# Tuning an antibody against a ferritin-like protein

The target was a ferritin-like diiron domain-containing protein from Heliobacteriaceae, and the sequence used may be just one domain of it. The binding site lay mostly on helices, where hydrophobic side chains mixed with lysines and glutamates, and extended into a loop.

Target sequence: MVRTKENILKALVYEQAAYYNYRKFAEEAKKEGLPEVVEVFQELAGQELEHKNKLLSQLKKLVPPDLTRGKRRLSVIPGPNNS

The binder was an antibody Fv, with its heavy chain (HC) and light chain (LC) each numbered sequentially.

Starting design: VH: EVQLVQSGAEVKKPGSSVKVSCKASGGTSIVYAISWVRQAPGQGLEWMGGIYPLVGYTNYAQKFQGRVTITADESTSTAYMELSSLRSEDTAVYYCARSDIDLDDHVSWGQGTLVTVSS VL: NFMLTQPHSVSESPGKTVTISCTRSSGSILFDPVYWYQQRPGSAPTTVIYRDTDRASGVPDRFSGSIDSSSNSASLTISGLKTEDEADYYCQSYDNVNLREVFGGGTKLTVL

The predicted pose of the binder on its target:
């Protein structure tokens, strides 16, 4: 469905922005000497990265294989629990 | 790095259409946007619209809705922008830009294509 | 939906620091990424800062980007100003919901 692919794309862009925002917030908390808050923001960033990777995987399944050109292995973006 | 090469300059008459191409080479991103941005003489950058080729999603600035069509051919790594019903105020340099969404949101620019509309 | 407002021009002497502002008219600038582009006369734009603060490859560390949520603005700061920095500078942000792009009006930097 065209709408579902568009919604996955929009969600993916949102998750990417959220990932970087949490990383930015963690850096600010580090400058302010708030280590427990730093850990919370780093954990949230990892969760958003996992969300992005799930969406990316689903998007790749919904498009024809020849559109993923280069035959490169598009790995998930590493998160805290990504092994 | 992604390299973007655009088609050559064009001279057009009012009322006609122009189609500018933007061919990408290099790069490893699968999910990316191609944006079209123009710059009239002595003016700033003006976003016209863009496409996400993997899913075919397009969006256009309201000012150009109905006159602009943006397409992409993934098999040739080429995006196109077609502007119809040309007027003299459409004289500008037309740029494409590519943002790699599934990587680090890196943005690369094409060299620009001068389109001159004269009567 | 929103506008990005930049000063029309700024000037400063070599070796000094200049700051170019980019103010968002509605919605929070904090949650949509801001890019900065440099355009020398007769050339295509090139990316200086992506995603608020990250320098593009090859950009000197005297260029820096920042966000101020209280004024709803982004800033490009150039320290140790050189004559080669003379250019037009544009900020850009996104409407991530509708995947639309918005450019600031541009700022001409003169190095005197």

Every structure and binding outcome here came from prediction, with nothing measured in the lab. A script chose the mutations and applied each set to the best design so far, called the template.

## Design 1: HC Y52M and LC D52H

With HC Y52M and LC D52H, predicted affinity was far lower than for the starting design, which remained the template. HC Tyr52 had rested against target Leu9, while LC Asp52 had formed a salt bridge with target Lys24. The mutant could not be placed reliably on the target. Losing the aromatic ring, the negative charge or both may have been responsible.

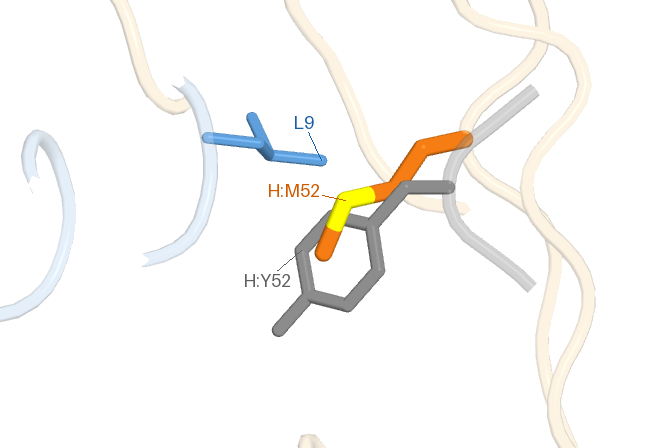
HC Y52M beside target Leu9, with the old side chain in gray, the new one in orange and the target in blue. Each close-up shows one of several predicted models, with close polar atoms joined by dashes; the text follows the consensus of the predictions, so the two can differ.

## Design 2: HC L54V and LC F31L

Pairing HC L54V with LC F31L left predicted affinity about the same, and neither was kept. The shorter HC Val54 still touched target Val63 but no longer reached Leu59. Where LC Phe31 had only grazed the target, leucine met its Phe25 and made a backbone hydrogen bond to its Asn21. Gains and losses may have cancelled.

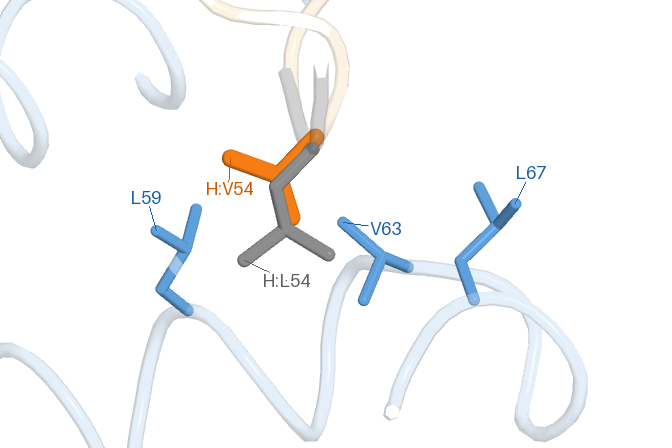
HC L54V near target Leu59, Val63 and Leu67.

## Design 3: HC Y57F and D102E, LC P33N and L99M

The design carrying HC Y57F and D102E with LC P33N and L99M was predicted to bind more tightly and became the template. HC Glu102, a carbon longer than aspartate, stayed against target Leu56 and added a salt bridge to Lys60. LC Asn33 hydrogen-bonded to target Lys24, which proline's side chain cannot do.

HC Phe57 covered target Glu6, Leu9 and Lys10 just as tyrosine had, while LC Met99 gave up target Leu9. The new polar contacts were plausible sources of the gain, but the antibody also shifted, and no mutation was tested alone.

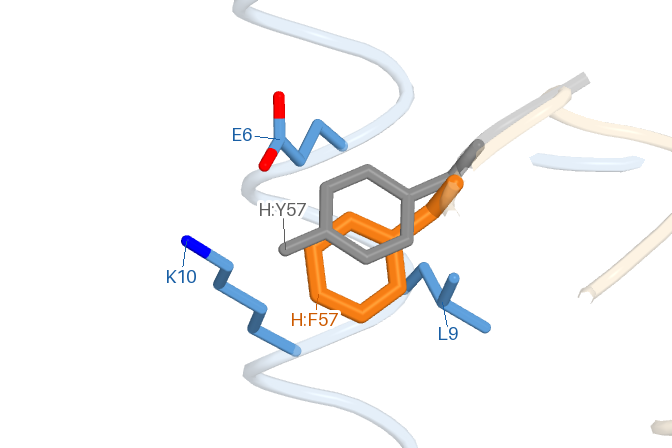
HC Y57F with target Glu6, Leu9 and Lys10.

## Design 4: HC F57V and E102W

HC F57V and E102W gave what was expected to be a weaker binder, so both were dropped. HC Val57 fell short of target Lys10. HC Trp102 spread across target Glu15, Gln16, Tyr19, Leu49 and Lys52, but the Leu56 contact and Lys60 salt bridge disappeared. Touching more residues apparently did not repay those losses.

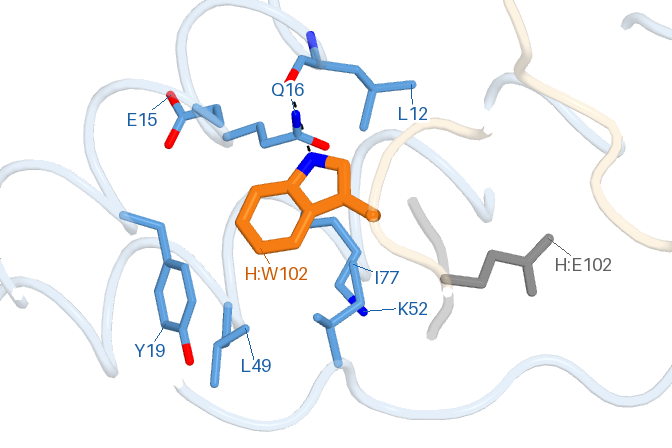
HC E102W among target Leu12, Glu15, Gln16, Tyr19, Leu49 and Lys52.

## Design 5: HC L54V and L103T

Predicted affinity was higher with HC L54V and L103T, and this became the template. HC Val54 again kept target Val63 and lost Leu59. Neither residue at HC position 103 touched the target steadily, but the antibody moved and neighboring HC Asp104 settled against target Tyr20. Since L54V had been part of a neutral pair earlier, an indirect effect of threonine on its loop was plausible, though unproven.

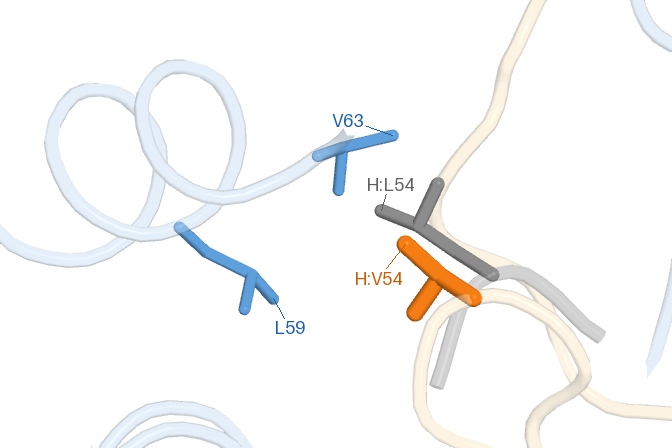
HC L54V alongside target Leu59 and Val63.

## Design 6: HC A33V and LC L30V

After HC A33V and LC L30V, the antibody was predicted to bind more weakly, and the template stood. LC Leu30 had lain across target Lys24, Phe25 and Glu28. Valine retained only the Phe25 contact and a backbone hydrogen bond to Lys24, and LC Ser69 lost its hydrogen bond to target Glu28. With HC position 33 making no steady contact, the shorter reach of LC Val30 seemed the simpler explanation.

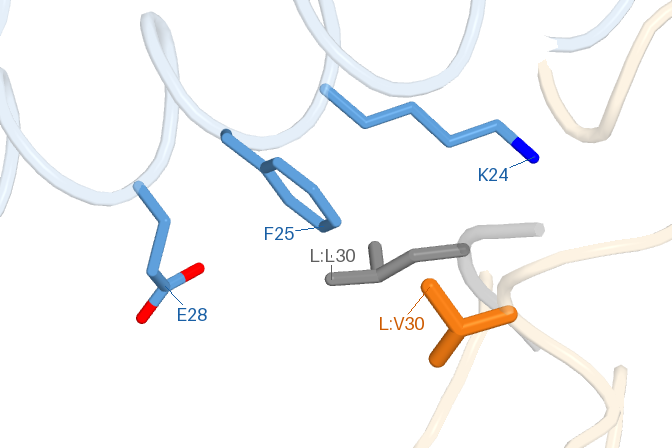
LC L30V with target Lys24, Phe25 and Glu28.

## Design 7: HC I51T, LC S93T, Y94H and N96D

Combining HC I51T with LC S93T, Y94H and N96D lowered predicted affinity, and the set was discarded. LC Asp96 met target Val13 and Ala17, where asparagine had only brushed Ala17. The other positions had no consistent contact. A charge against nonpolar residues may have been costly, as may changes within the antibody's loops.

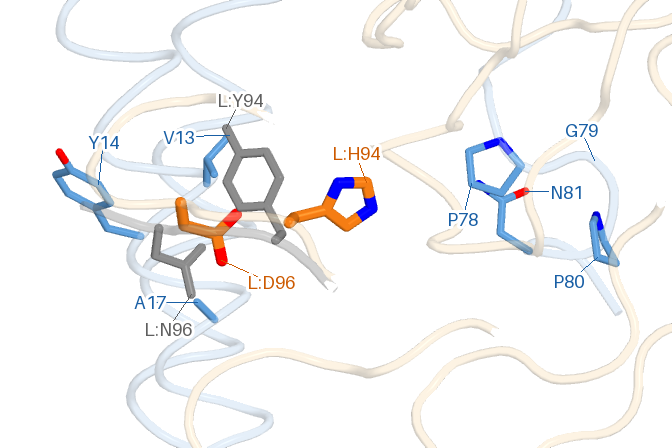
LC N96D and Y94H near target Val13, Tyr14, Ala17 and Pro78 to Asn81.

## Design 8: HC Y32W and P53L

The HC Y32W and P53L mutant was expected to be a weaker binder and was set aside. Neither position held the target before or after, so direct contacts explained little. Replacing a rigid proline could have disturbed adjacent HC Tyr52, which lost touch with target Val13.

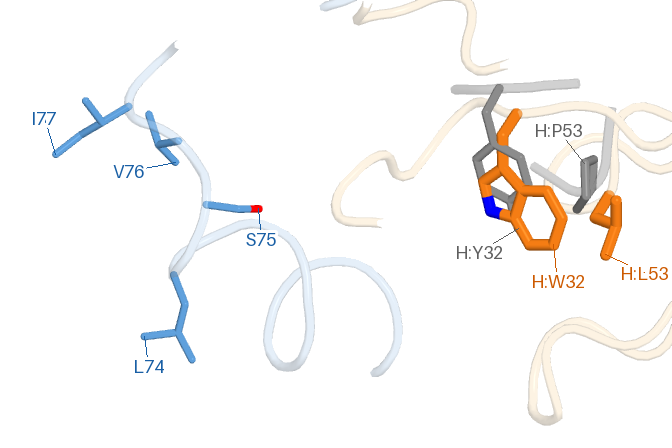
HC Y32W and P53L with target Leu74, Ser75, Val76 and Ile77.

## Design 9: HC A33W, I34W, I51Q and Y52L

HC A33W, I34W, I51Q and Y52L made predicted affinity far lower, leaving the template unchanged. No dependable bound arrangement emerged. Of the replaced residues, only HC Tyr52 had steadily touched the target, at Leu9 and Val13. Its ring may have been missed, or the bulky tryptophans may have strained the antibody's fold.

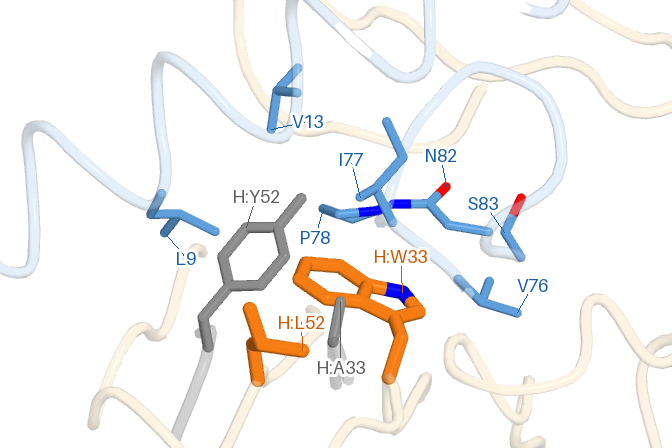
HC Y52L and A33W with target residues including Leu9, Val13 and Val76 to Pro78.

## Design 10: HC Y32I, A33I, V55W and R98F

With HC Y32I, A33I, V55W and R98F, the design was predicted to bind more weakly and was not kept. HC Trp55 retained target Lys5 but traded Leu9 for Leu59 and Val63. Valine may have fitted better beside target Leu9, although the other mutations, all without steady contacts, could have acted indirectly.

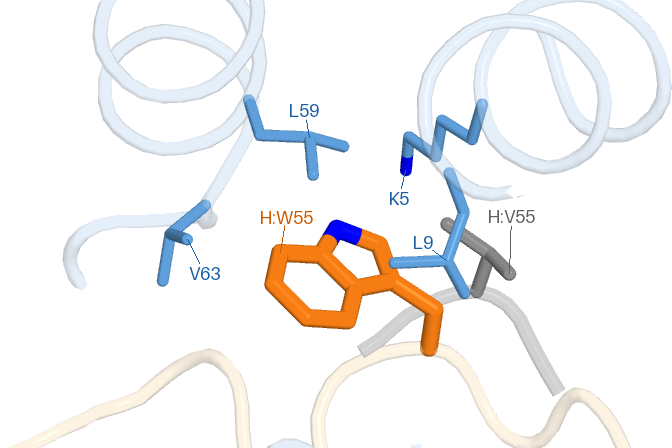
HC V55W among target Lys5, Leu9, Leu59 and Val63.

## Design 11: HC A33L, S99Q and E102D, LC F31L

Predicted affinity was essentially unchanged by HC A33L, S99Q and E102D plus LC F31L, so the template stayed. HC Asp102 kept target Leu56 but lost the Lys60 salt bridge, and LC Leu31 met target Phe25 as phenylalanine had. HC positions 33 and 99 made no stable contact. Either the bridge mattered only modestly or other changes compensated.

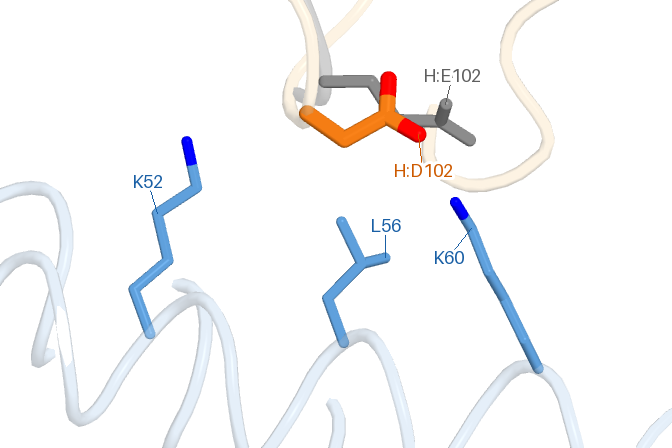
HC E102D near target Lys52, Leu56 and Lys60.

## Design 12: HC V54L, F57Y and T103L, LC N33P

Restoring starting residues through HC V54L, F57Y and T103L and LC N33P produced what was expected to be a far weaker binder, and the reversions were dropped. LC Pro33 still touched target Tyr20 but lost the hydrogen bond to Lys24, and LC contacts with target Glu28 vanished. HC Tyr57 kept the same partners, and HC Leu54 regained target Leu59. The template's residues evidently mattered as a group, though their shares remained unclear.

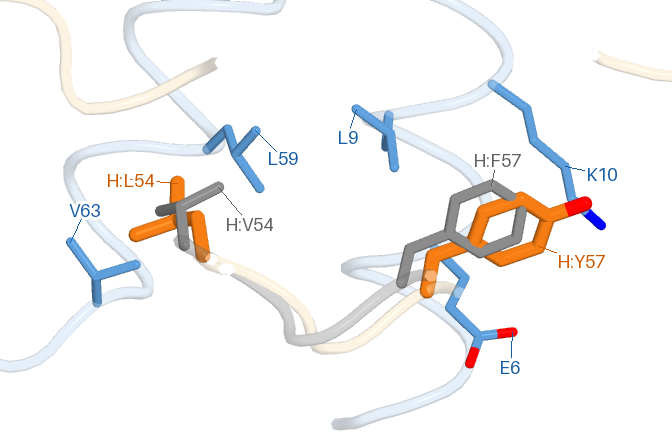
HC F57Y and V54L with target Glu6, Leu9, Lys10, Leu59 and Val63.

## Design 13: HC Y52F, LC L30V, Y35L and D52Y

HC Y52F with LC L30V, Y35L and D52Y gave lower predicted affinity and went no further. LC Tyr52 leaned on target Lys24 but could not replace aspartate's salt bridge. LC Val30 withdrew from target Lys24, Phe25 and Glu28, and HC Phe52 kept target Leu9 but lost Val13. New backbone hydrogen bonds from the third HC loop apparently failed to compensate.

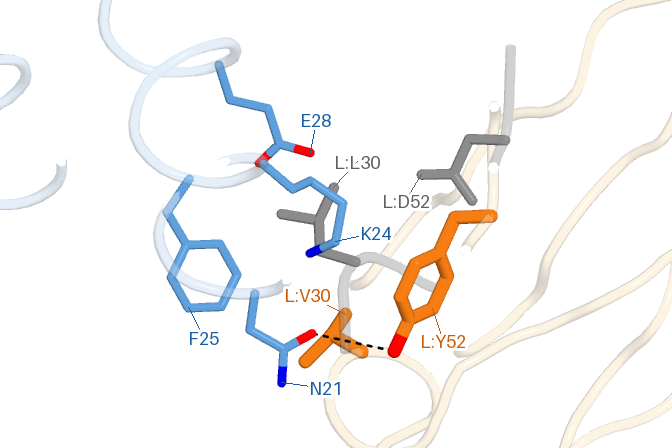
LC L30V and D52Y around target Asn21, Lys24, Phe25 and Glu28.

## Design 14: HC S99T and LC D32N

The HC S99T and LC D32N design was predicted to bind about as tightly as the template, which was retained. LC Asn32 lost a backbone hydrogen bond to target Lys24, and HC Thr99 made no steady contact. Elsewhere, HC Asp104 left target Tyr20 while HC Asp105 gained a hydrogen bond to target Gln16, perhaps helping to even things out.

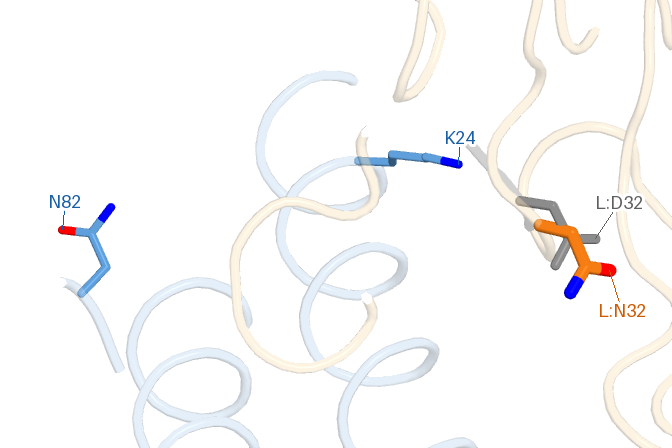
LC D32N with target Lys24 and Asn82.

## Design 15: HC I51F and R98G, LC Y94K and E101L

Predicted affinity was far lower after HC I51F and R98G with LC Y94K and E101L, and none was adopted. The original residues had no steady target contacts, yet the mutant could not be positioned with confidence. Such large changes in size and charge may have disrupted loop support or chain pairing.

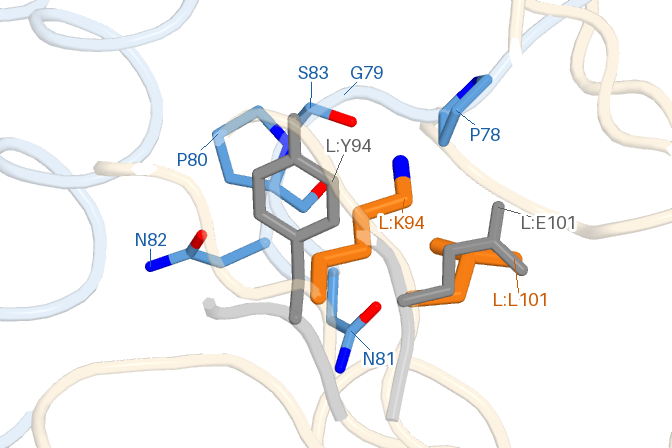
LC Y94K and E101L overlaid on the template's pose, near target Pro78 to Ser83.

## Design 16: HC G27Q and LC Y94A

HC G27Q and LC Y94A made little difference to predicted affinity and were not carried forward. HC Gln27 only skimmed target Arg69, and LC position 94 still lacked a steady contact. The LC Tyr94 ring thus seemed dispensable, suggesting that its removal alone did not explain designs 7 and 15.

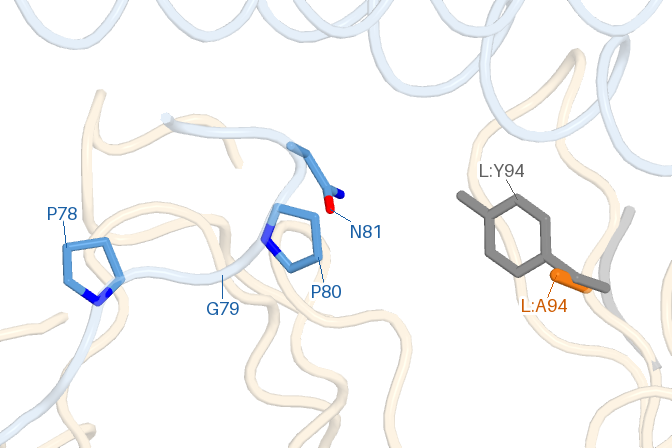
LC Y94A beside target Pro78, Gly79, Pro80 and Asn81.

## Design 17: HC A33L and H106P

With HC A33L and H106P, the antibody was expected to be a stronger binder and became the template. Its pose shifted, but neither position touched the target steadily, so contacts did not explain the gain. Proline might have stiffened the third HC loop in a useful shape. A33L had also appeared in the neutral design 11, but neither mutation was isolated.

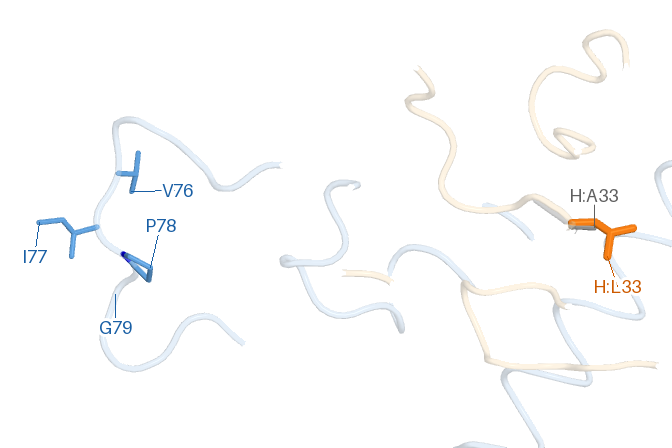
HC A33L near target Val76, Ile77, Pro78 and Gly79.

## Design 18: HC V54I, S99I and E102D, LC V97P

The mutant with HC V54I, S99I and E102D and LC V97P was predicted to bind more weakly and was rejected. HC Ile54 pressed against target Leu59 and Val63, which valine had only grazed in this template, while HC Asp102 lost the salt bridge to target Lys60. Because design 11 had tolerated that loss, the other mutations may have contributed, even HC Ile99 and LC Pro97, which lacked steady contacts.

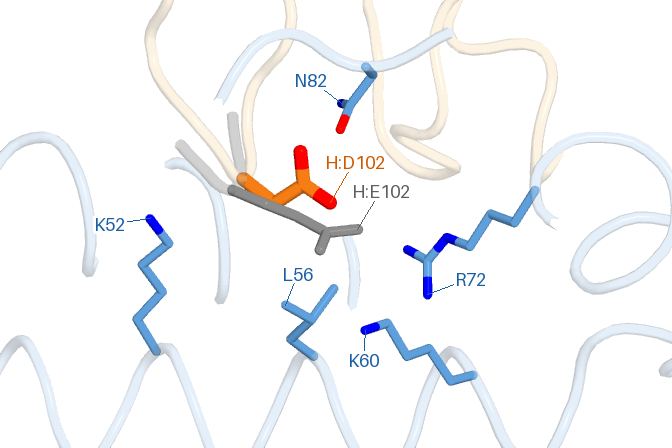
HC E102D with target Lys52, Leu56, Lys60, Arg72 and Asn82.

## The final design

Design 17 was the best overall, with far higher predicted affinity than the start and a moderately confident modelled interface. It carried HC A33L, L54V, Y57F, D102E, L103T and H106P, together with LC P33N and L99M.

Final sequence: VH: EVQLVQSGAEVKKPGSSVKVSCKASGGTSIVYLISWVRQAPGQGLEWMGGIYPVVGFTNYAQKFQGRVTITADESTSTAYMELSSLRSEDTAVYYCARSDIETDDPVSWGQGTLVTVSS VL: NFMLTQPHSVSESPGKTVTISCTRSSGSILFDNVYWYQQRPGSAPTTVIYRDTDRASGVPDRFSGSIDSSSNSASLTISGLKTEDEADYYCQSYDNVNMREVFGGGTKLTVL

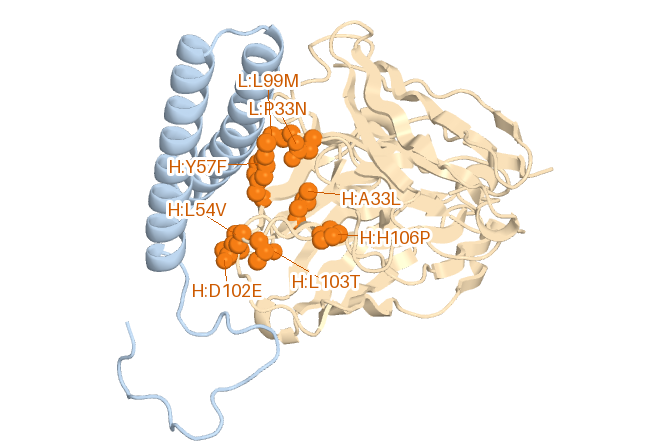
The final complex, with the target in pale blue, the binder in pale orange and side chains that differ from the start as orange spheres.

## What this target wants from a binder

On the HC side, the predictions favored hydrophobic cover around target Leu9 and Val13, supplied by aromatic Tyr52 and Phe57 and a compact Val55. They also favored glutamate at HC position 102, long enough to lie on target Leu56 and reach Lys60, although aspartate was tolerated in one combination.

On the LC side, they favored polar partners for target Lys24: a negative charge at position 52 and a hydrogen-bonding asparagine at 33. LC Leu30 spanned target Lys24, Phe25 and Glu28, while LC Asn33, LC Arg51 and HC Asp104 gathered around target Tyr20. HC Val54 with Thr103, and HC Leu33 with Pro106, were favored as pairs despite little direct contact.

The predictions disfavored combinations that replaced HC Tyr52, shortened HC Phe57 or LC Leu30 to valine, or removed the charge of LC Asp52. They also went against sets that put tryptophans into the HC loops or altered HC Ile51 and Arg98, which may support those loops. Since mutations always came in groups, these preferences were firmer for the combinations than for any single residue.